# Editing a helical minibinder against a Sporichthya C40 family peptidase

The target is a C40 family peptidase from Sporichthya, possibly a single domain of the protein.

Target sequence: MSLPKRAAGITLAATLTLPVAASTLDLRGSSQAEATTTVAAVERAPAPSPRANRAAARAALSERTIKVASRYKGVPYRFGGTTPRGFDCSGYTRFVFAKLHKKLPRTSQQQFNAAHRVKHPRVGDLLFYHSGSRNGPVYHVVIYAGHSRVWHAPNPGTRVKRGKIYAQHWTAGRF

Starting binder sequence: MLKKLKKMYKKMMKMYRKMMKEFKKQPKGSDKKREKQHEIMHAFEETMKRMQEEMEKKEKKKRKR

A model of the two together, with the target as the first chain:
């Protein structure tokens, strides 16, 4: 029942269209076994390509990055802070990426200098806010969360939160 | 050396605290003004963090000797 339906589904289109001898070019020679084999092969996803594996790994890393980032929502801003007792902007990014087994430098400028610059940010990339122009000094770093949203430790008197991109000049970098 | 760097850091911290007090005194202001205040504040913090890291490196070198 189940198997014939699937193979037959043949996209039945195909079977339905094979009146003459149609039956046919077909598969008959070994079609039951090969139809089963063909169906099994078709229904089983093909082995992932190296490109598909890399894409899946990137998506998983992006998702993991945001999960870790969001876990520390509400941690107070603290100048010099690098732990969940309090973070500054680059202490927060450094801590999040340490959970991903990536060691970031201490300051936002150093993080910018060490990152691979990218033109189009992906979820989990860092955004660096610059003074004056994209060639100016870095003063703030945030974690891109997609849809022009970020996770960051914003400034004294605030807490780690999801926010908007507000800087006029920013770049993206990836670790 | 390390003493000079510590002295400069203390001076920067004083200026930073004074600046933060002045920012707190100002009422809500426009979004653009607040963004500029944050930019200035972060620039001070960036400099002081580099000083802290440099002091820590020099402390480690001193201990290795």
């Amino acid at each position: 029942m189940s198997l014939p339906k699937r193979a037959a589904g043949i996209t039945l289109a195909a079977t339905l269209t094979l009146p003459v001898a149609a039956s046919t070019l077909d598969l008959r020679g070994s079609s039951q076994a090969e139809a089963t084999t063909t169906v099994a092969a078709v229904e089983r996803a093909p082995a992932p390509s190296p490109r598909a594996n890399r894409a899946a790994a990137r998506a998983a890393l992006s998702e993991r990055t945001i999960k870790v980032a969001s876990r520390y929502k509400g941690v107070p801003y603290r100048f010099g802070g690098t732990t969940p007792r309090g973070f500054d902007c680059s202490g927060y990014t450094r801590f999040v990426f340490a959970k991903l087994h990536k060691k970031l430098p201490r300051t936002s400028q150093q993080q910018f200098n060490a990152a691979h610059r990218v033109k189009h940010p992906r979820v989990g990339d860092l955004l660096f806010y610059h003074s004056g122009s994209r060639n100016g000094p870095v003063y703030h770093v945030v974690i891109y969360a997609g849809h022009s949203r970020v996770w960051h430790a914003p400034n004294p008197g605030t807490r780690v939160k999801r926010g908007k991109i507000y800087a006029q000049h920013w770049t993206a970098g990836r670790f | 050396m390390l003493k000079k760097l510590k002295k400069m850091y203390k001076k920067m911290m004083k200026m930073y605290r004074k600046m933060m007090k002045e920012f707190k005194k100002q009422p809500k202001g426009s979004d653009k003004k607040r963004e500029k205040q944050h930019e200035i504040m972060h620039a001070f913090e960036e400099t002081m963090k580099r000083m802290q890291e440099e002091m820590e490196k020099k402390e480690k070198k001193k201990r290795k000797r």

All structures here are computer models, and the binding outcomes drawn from them are predictions rather than measurements.

## Trial 1: E39W, H42Y and K49W

Three residues on the binder's second helix become aromatic. Glu39 hydrogen-bonds to target Ser131. His42 sits against the target's Tyr77, Cys89, Tyr139 and His140, while Lys49 forms a salt bridge with target Asp88. With these edits, the complex is predicted to form far less readily than with the starting design, the first incumbent. No reliable binding arrangement emerges. Added bulk and lost polar partners are both plausible causes.

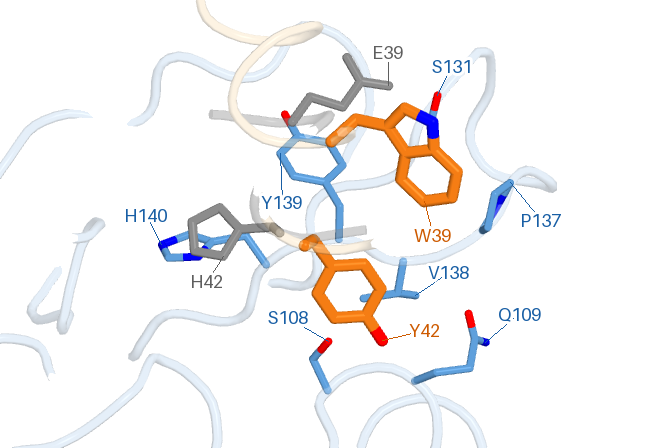
H42Y and E39W near target Ser131, Tyr139 and His140, with old side chains in gray, new ones in orange and target residues in blue. The close-ups each come from a single predicted structure, whose polar contacts are dashed; the text goes by what most predictions agree on, which may be fewer bonds.

## Trial 2: E46S

Binder Glu46, on the second helix, hydrogen-bonds to target Ser108 and to the backbone of Ser108 and Gln109. E46S is evaluated against the incumbent, and the computed call is unfavorable. Serine keeps no lasting contact with the target, probably because it is too short to reach these partners.

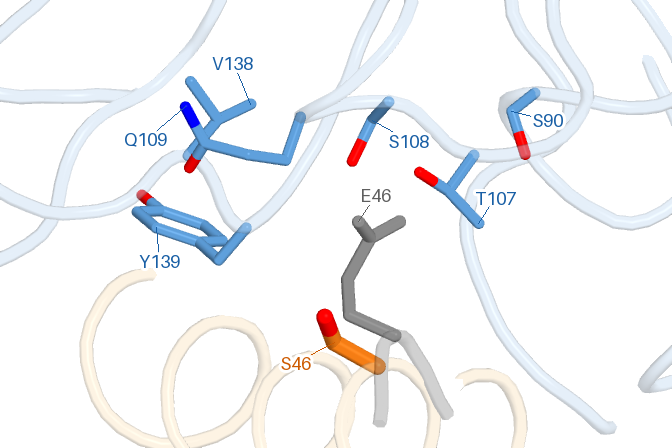
E46S beside target Ser108, Gln109 and Tyr139.

## Trial 3: M13F, E39N and Q52E

Binder Met13, on the first helix, rests on target Phe79, which binder Gln52 only grazes. Binder Glu39 contacts the target's Ser131 and Tyr139. In this variant, predicted binding is much weaker than in the incumbent, and the binder's placement is uncertain. Asparagine may fall short of Ser131, but the three edits cannot be judged separately.

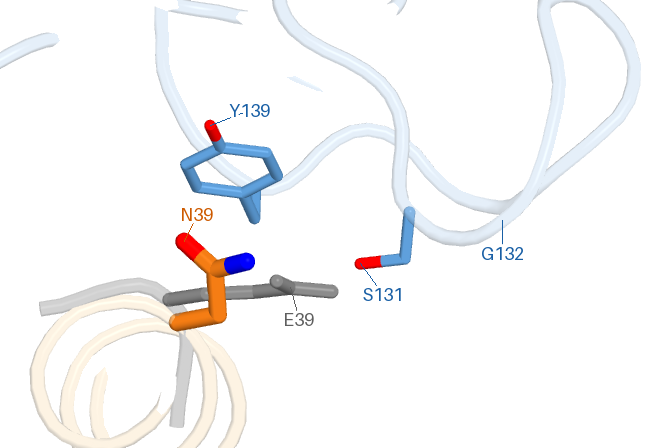
E39N with target Ser131, Gly132 and Tyr139.

## Trial 4: E46L

Leucine replaces binder Glu46, the hydrogen-bonding partner of target Ser108 and Gln109. Summed up briefly, the prediction is much worse. The model settles on no dependable complex. Leucine's side chain cannot accept hydrogen bonds, so it may cover polar target groups while giving them nothing in return.

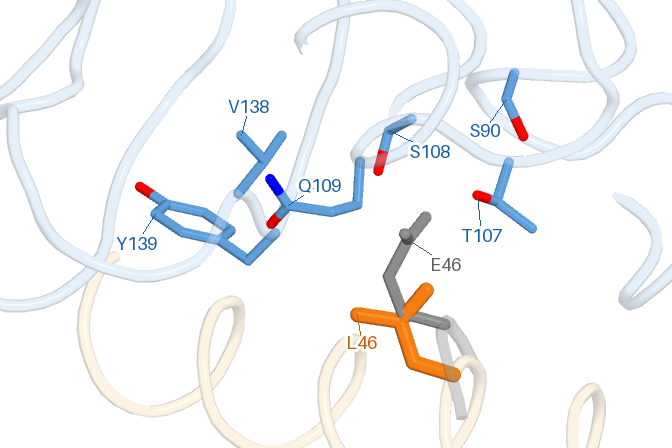
E46L near target Thr107, Ser108 and Gln109.

## Trial 5: M20F, R50I and E53D

Binder Met20, on the first helix, lies against target Pro156. On the second, Arg50 touches target Thr107 and Glu53 hydrogen-bonds to target Gln110. The combination is likely a major setback, and it yields no trustworthy pose. A rigid ring at 20, a branched side chain at 50 or shorter reach at 53 could each contribute.

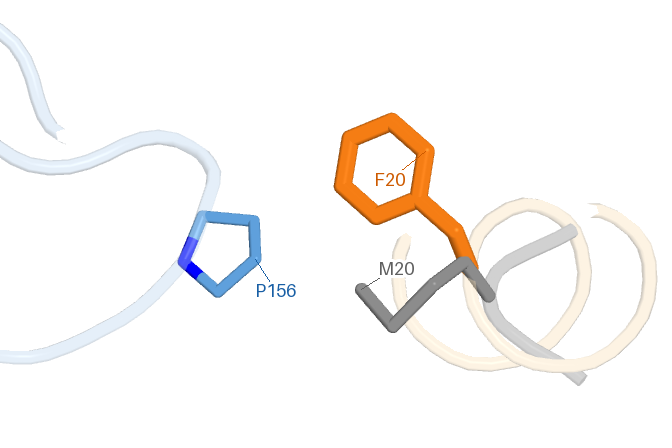
M20F beside target Pro156.

## Trial 6: E35V, A43Y and E45L

On the binder's second helix, Glu35 leans on target Tyr166 and Ala43 brushes target Tyr139. Binder Glu45 hydrogen-bonds to target Tyr77 and rests against both it and Phe79. If the binder takes all three edits, the complex is expected to form far less readily. Its geometry is unresolved. Leucine cannot keep the Tyr77 bond and tyrosine may crowd position 43, though neither effect is isolated.

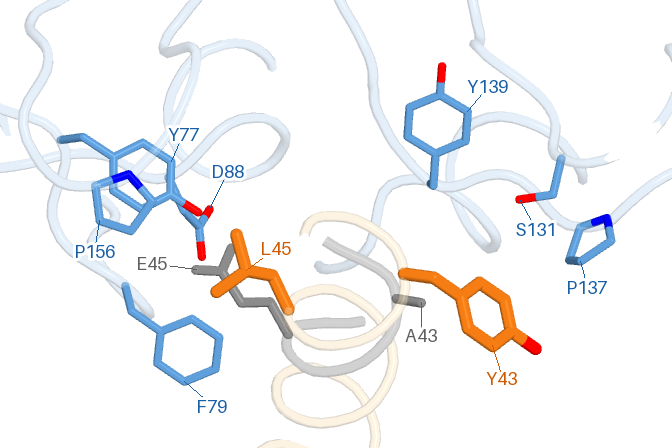
E45L and A43Y among target Tyr77, Phe79 and Tyr139.

## Trial 7: H42T

Binder His42 hydrogen-bonds to target His140 and the backbone of Pro154, and sits beside Cys89 and two target tyrosines. For H42T, the computed verdict is strongly unfavorable, with no convincing pose. Threonine gives up the ring's contacts, and its branching next to the backbone may suit this crowded stretch of helix poorly.

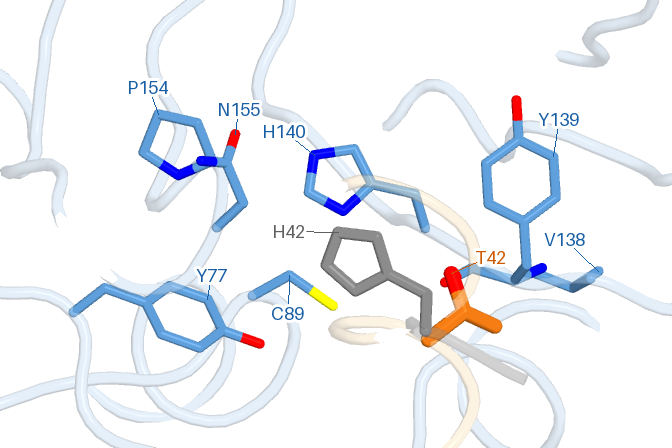
H42T, laid onto the earlier design's pose, with target Tyr77, Cys89, Tyr139 and His140.

## Trial 8: E39L

Binder Glu39 both touches and hydrogen-bonds to target Ser131, and also lies against Tyr139. In the E39L variant, modelled binding is far weaker than in the incumbent. Leucine still touches both residues, but the Ser131 hydrogen bond disappears, as does the one from binder His42 to target His140. Filling the space is apparently not enough, and position 39 seems to need a polar tip.

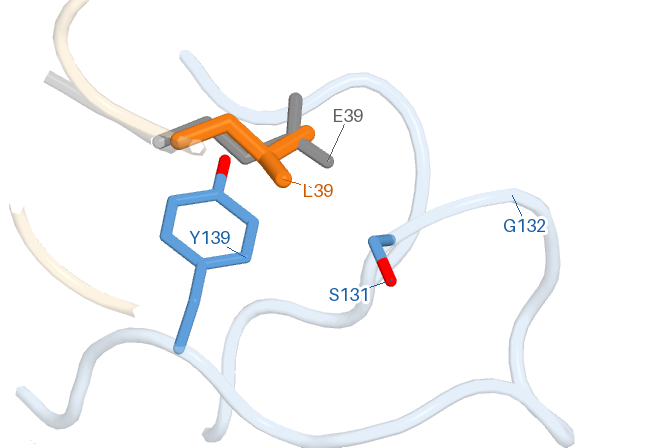
E39L beside target Ser131 and Tyr139.

## Trial 9: E46Y

Tyrosine replaces binder Glu46, whose carboxylate engages the target at Ser108 and Gln109. In short, the forecast is much worse, and no credible arrangement is found. Taken with serine and leucine, this suggests a site that needs glutamate's particular reach and pair of acceptor oxygens. A hydroxyl on a bulky ring seems a poor substitute.

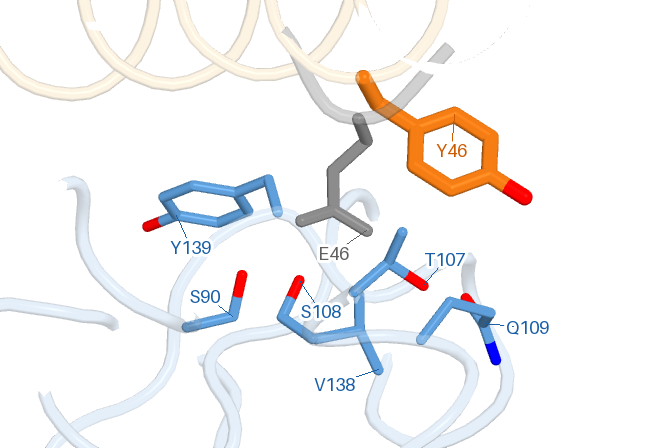
E46Y near target Ser108, Gln109 and Tyr139.

## Trial 10: E39L, A43L and E45R

These edits replace binder Glu39 and Glu45, which hydrogen-bond to target Ser131 and Tyr77 respectively, and Ala43, which skims target Tyr139. Together they are likely a severe setback. The model cannot place the binder with confidence. E39L already fares badly alone, so little can be inferred about the other two edits.

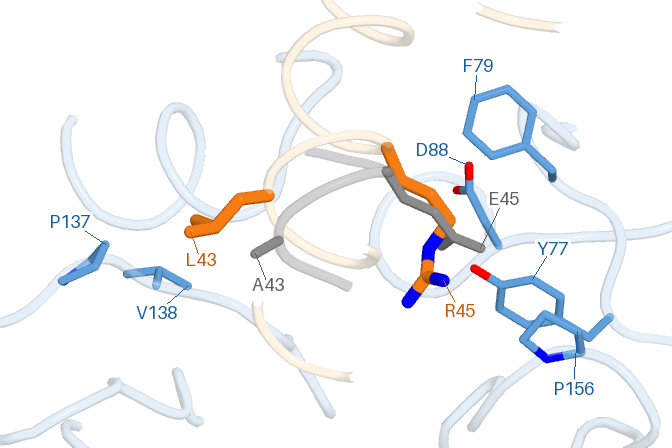
E45R and A43L with target Tyr77, Phe79, Asp88 and Val138.

## Trial 11: Q52I

Binder Gln52, on the second helix, makes only glancing contact with target Phe79. With Q52I, the complex is predicted to form about as readily as before. Isoleucine does settle against the aromatic ring, a chemically reasonable pairing, but the extra contact appears to add little. The starting design remains the incumbent.

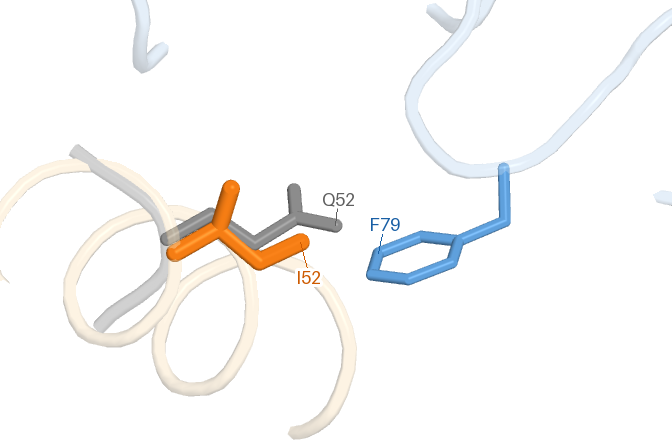
Q52I beside target Phe79.

## Trial 12: H42G

Glycine removes the side chain of binder His42, which contacts the target's Tyr77, Cys89, Tyr139, His140 and Pro154. H42G is assessed, and the predicted effect on binding is favorable. This variant becomes the incumbent.

Gly42 only brushes target Tyr139, and binder Met41 loses its contacts with target Asn155 and Pro156, so the contacts do not explain the gain. One possibility is that the helix seats more comfortably with no side chain here, a relief that neither threonine nor tyrosine would offer.

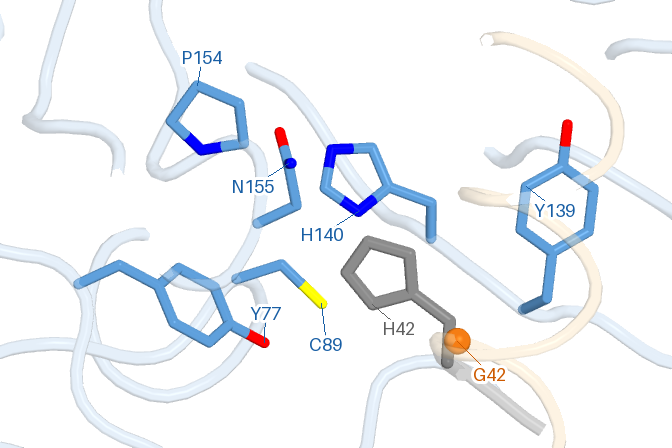
H42G with target Tyr77, Cys89, Tyr139 and His140.

## Trial 13: E53Q

Binder Glu53 hydrogen-bonds to target Gln110. In the E53Q variant, computed binding is stronger than in the incumbent, and the edit is carried forward alongside H42G. Gln53 keeps the same partner, so the contacts offer no clear explanation. A neutral amide of the same length may simply cost less to withdraw from water than a carboxylate.

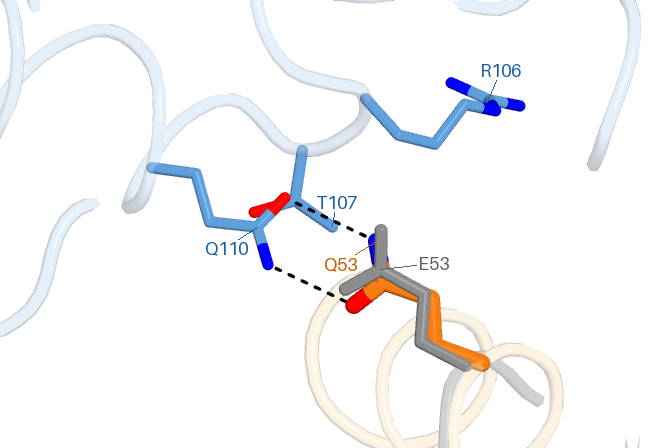
E53Q near target Arg106, Thr107 and Gln110.

## Trial 14: Y9F, M13Y and E35H

On the binder's first helix, Tyr9 grazes target Phe79 and Met13 rests on it. In the incumbent, binder Glu35 contacts target Tyr166 and Ala167 and hydrogen-bonds to the Gln168 backbone. In a word, the prediction is better, and all three edits join the incumbent.

Phe9 has no persistent target contact, Tyr13 only skims Phe79, and His35 lies against Tyr166. Binder His38 gains a hydrogen bond to target Asn155 while giving up contacts with His140, Pro154 and Tyr166. Histidine may pair well with the Tyr166 ring, but no single edit can be credited.

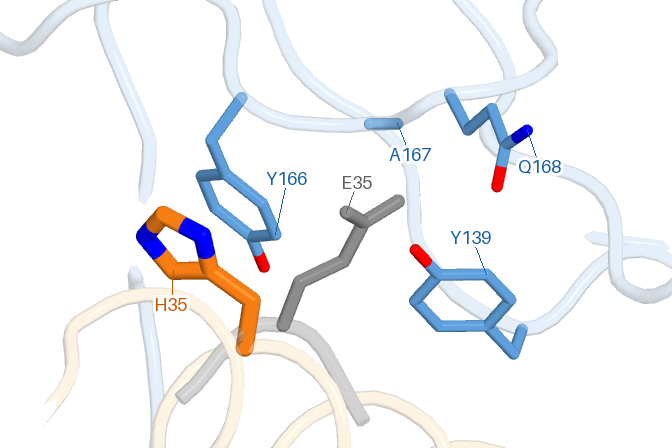
E35H beside target Tyr166, Ala167 and Gln168.

## Trial 15: F9Y

This edit restores tyrosine at binder position 9, where phenylalanine makes no regular contact with the target. F9Y is likely a wash, and the incumbent keeps Phe9. Tyr9 grazes target Phe79, while binder Phe23 and Lys24 pick up contacts with target Asn155 and Pro156. Binder His38 trades its Asn155 hydrogen bond for contact with target His140. The previous gain therefore probably owes little to Y9F.

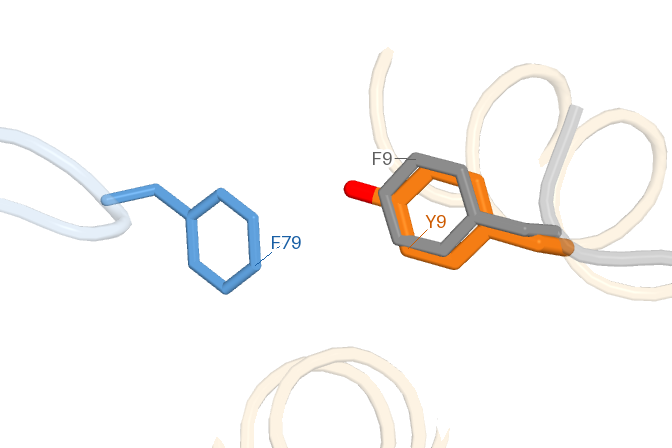
F9Y near target Phe79.

## Trial 16: E45Y

Binder Glu45 hydrogen-bonds to target Tyr77 and lies against Phe79, though it also sits near the like-charged Asp88. If it becomes tyrosine, the complex is expected to form far less readily, so the incumbent stands.

Tyr45 touches target Phe79 and Pro156 but loses Tyr77. Binder Met20 parts from Pro156 and binder His38 from Asn155, although Lys49 gains contact with target Asp88. The ring seems to displace neighboring contacts, outweighing any relief from charge repulsion.

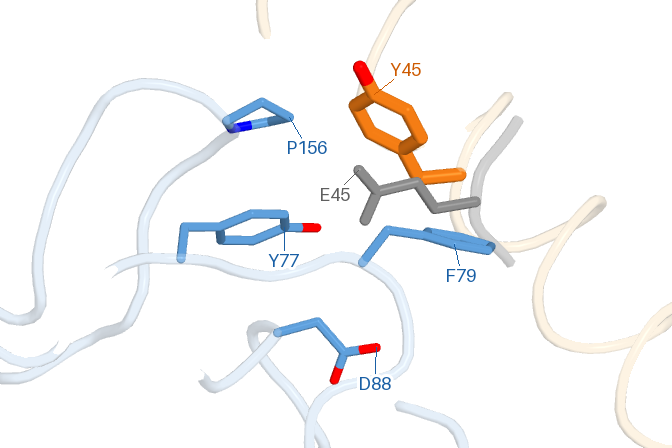
E45Y among target Tyr77, Phe79, Asp88 and Pro156.

## Trial 17: Y16K, M20L and E45Q

Binder Tyr16 lightly touches target Phe79 and Pro156, Met20 rests on target Pro156, and Glu45 hydrogen-bonds to target Tyr77. For the three edits together, the computed call is strongly unfavorable, and none is kept.

Gln45 preserves the contacts with Tyr77 and Phe79, and binder His38 gains one with target Tyr166. Neither Lys16 nor Leu20 stays in touch with the target. Lost support from the first helix is a plausible cause, although a need for charge at 45 cannot be excluded.

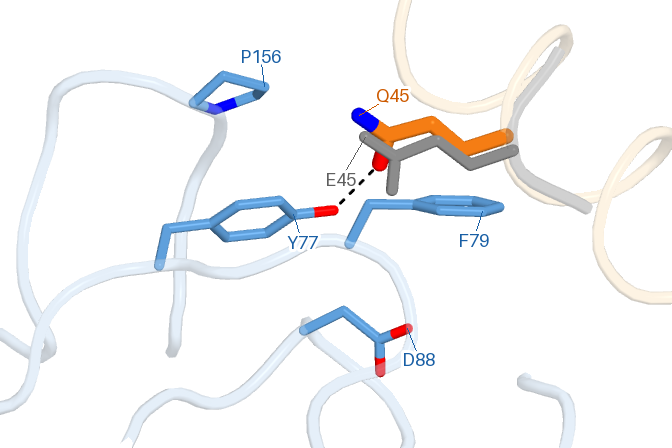
E45Q with target Tyr77, Phe79 and Asp88.

## The resulting design

The best design overall comes from trial 14 and carries Y9F, M13Y, E35H, H42G and E53Q. It is predicted to bind far better than the starting design, and its interface is modelled with confidence.

Final binder sequence: MLKKLKKMFKKMYKMYRKMMKEFKKQPKGSDKKRHKQHEIMGAFEETMKRMQQEMEKKEKKKRKR

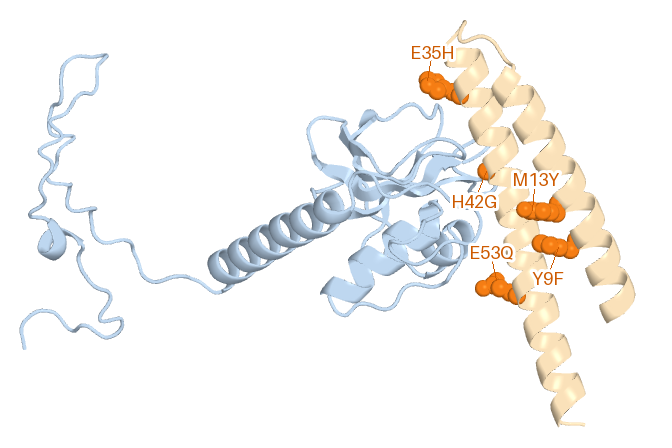
The whole final complex, with the target in pale blue, the binder in pale orange and side chains that differ from the start as orange spheres.

## What the target wants from a binder

The predictions favor long polar side chains along the binder's second helix. The clearest cases are Glu46, for target Ser108 and Gln109, and Glu39, for target Ser131. Glu45 supplies a hydrogen bond to target Tyr77, and neutral Gln53 is preferred to glutamate opposite target Gln110. Binder Lys49 pairs with target Asp88 and Ser90, and binder His38 with target Asn155, though neither is tested alone.

Around these polar contacts, binder Met20, Met48 and His35 rest on the target's Pro156, Phe79 and Tyr166 respectively. Binder positions 9 and 52 tolerate the swaps tried. At position 42, the models prefer glycine despite its sparse contacts.

The predictions argue against leucine at 39, serine, leucine or tyrosine at 46, tyrosine at 45 and threonine at 42. They favor preserving well-placed hydrogen bonds and leaving room at position 42 over adding hydrophobic bulk.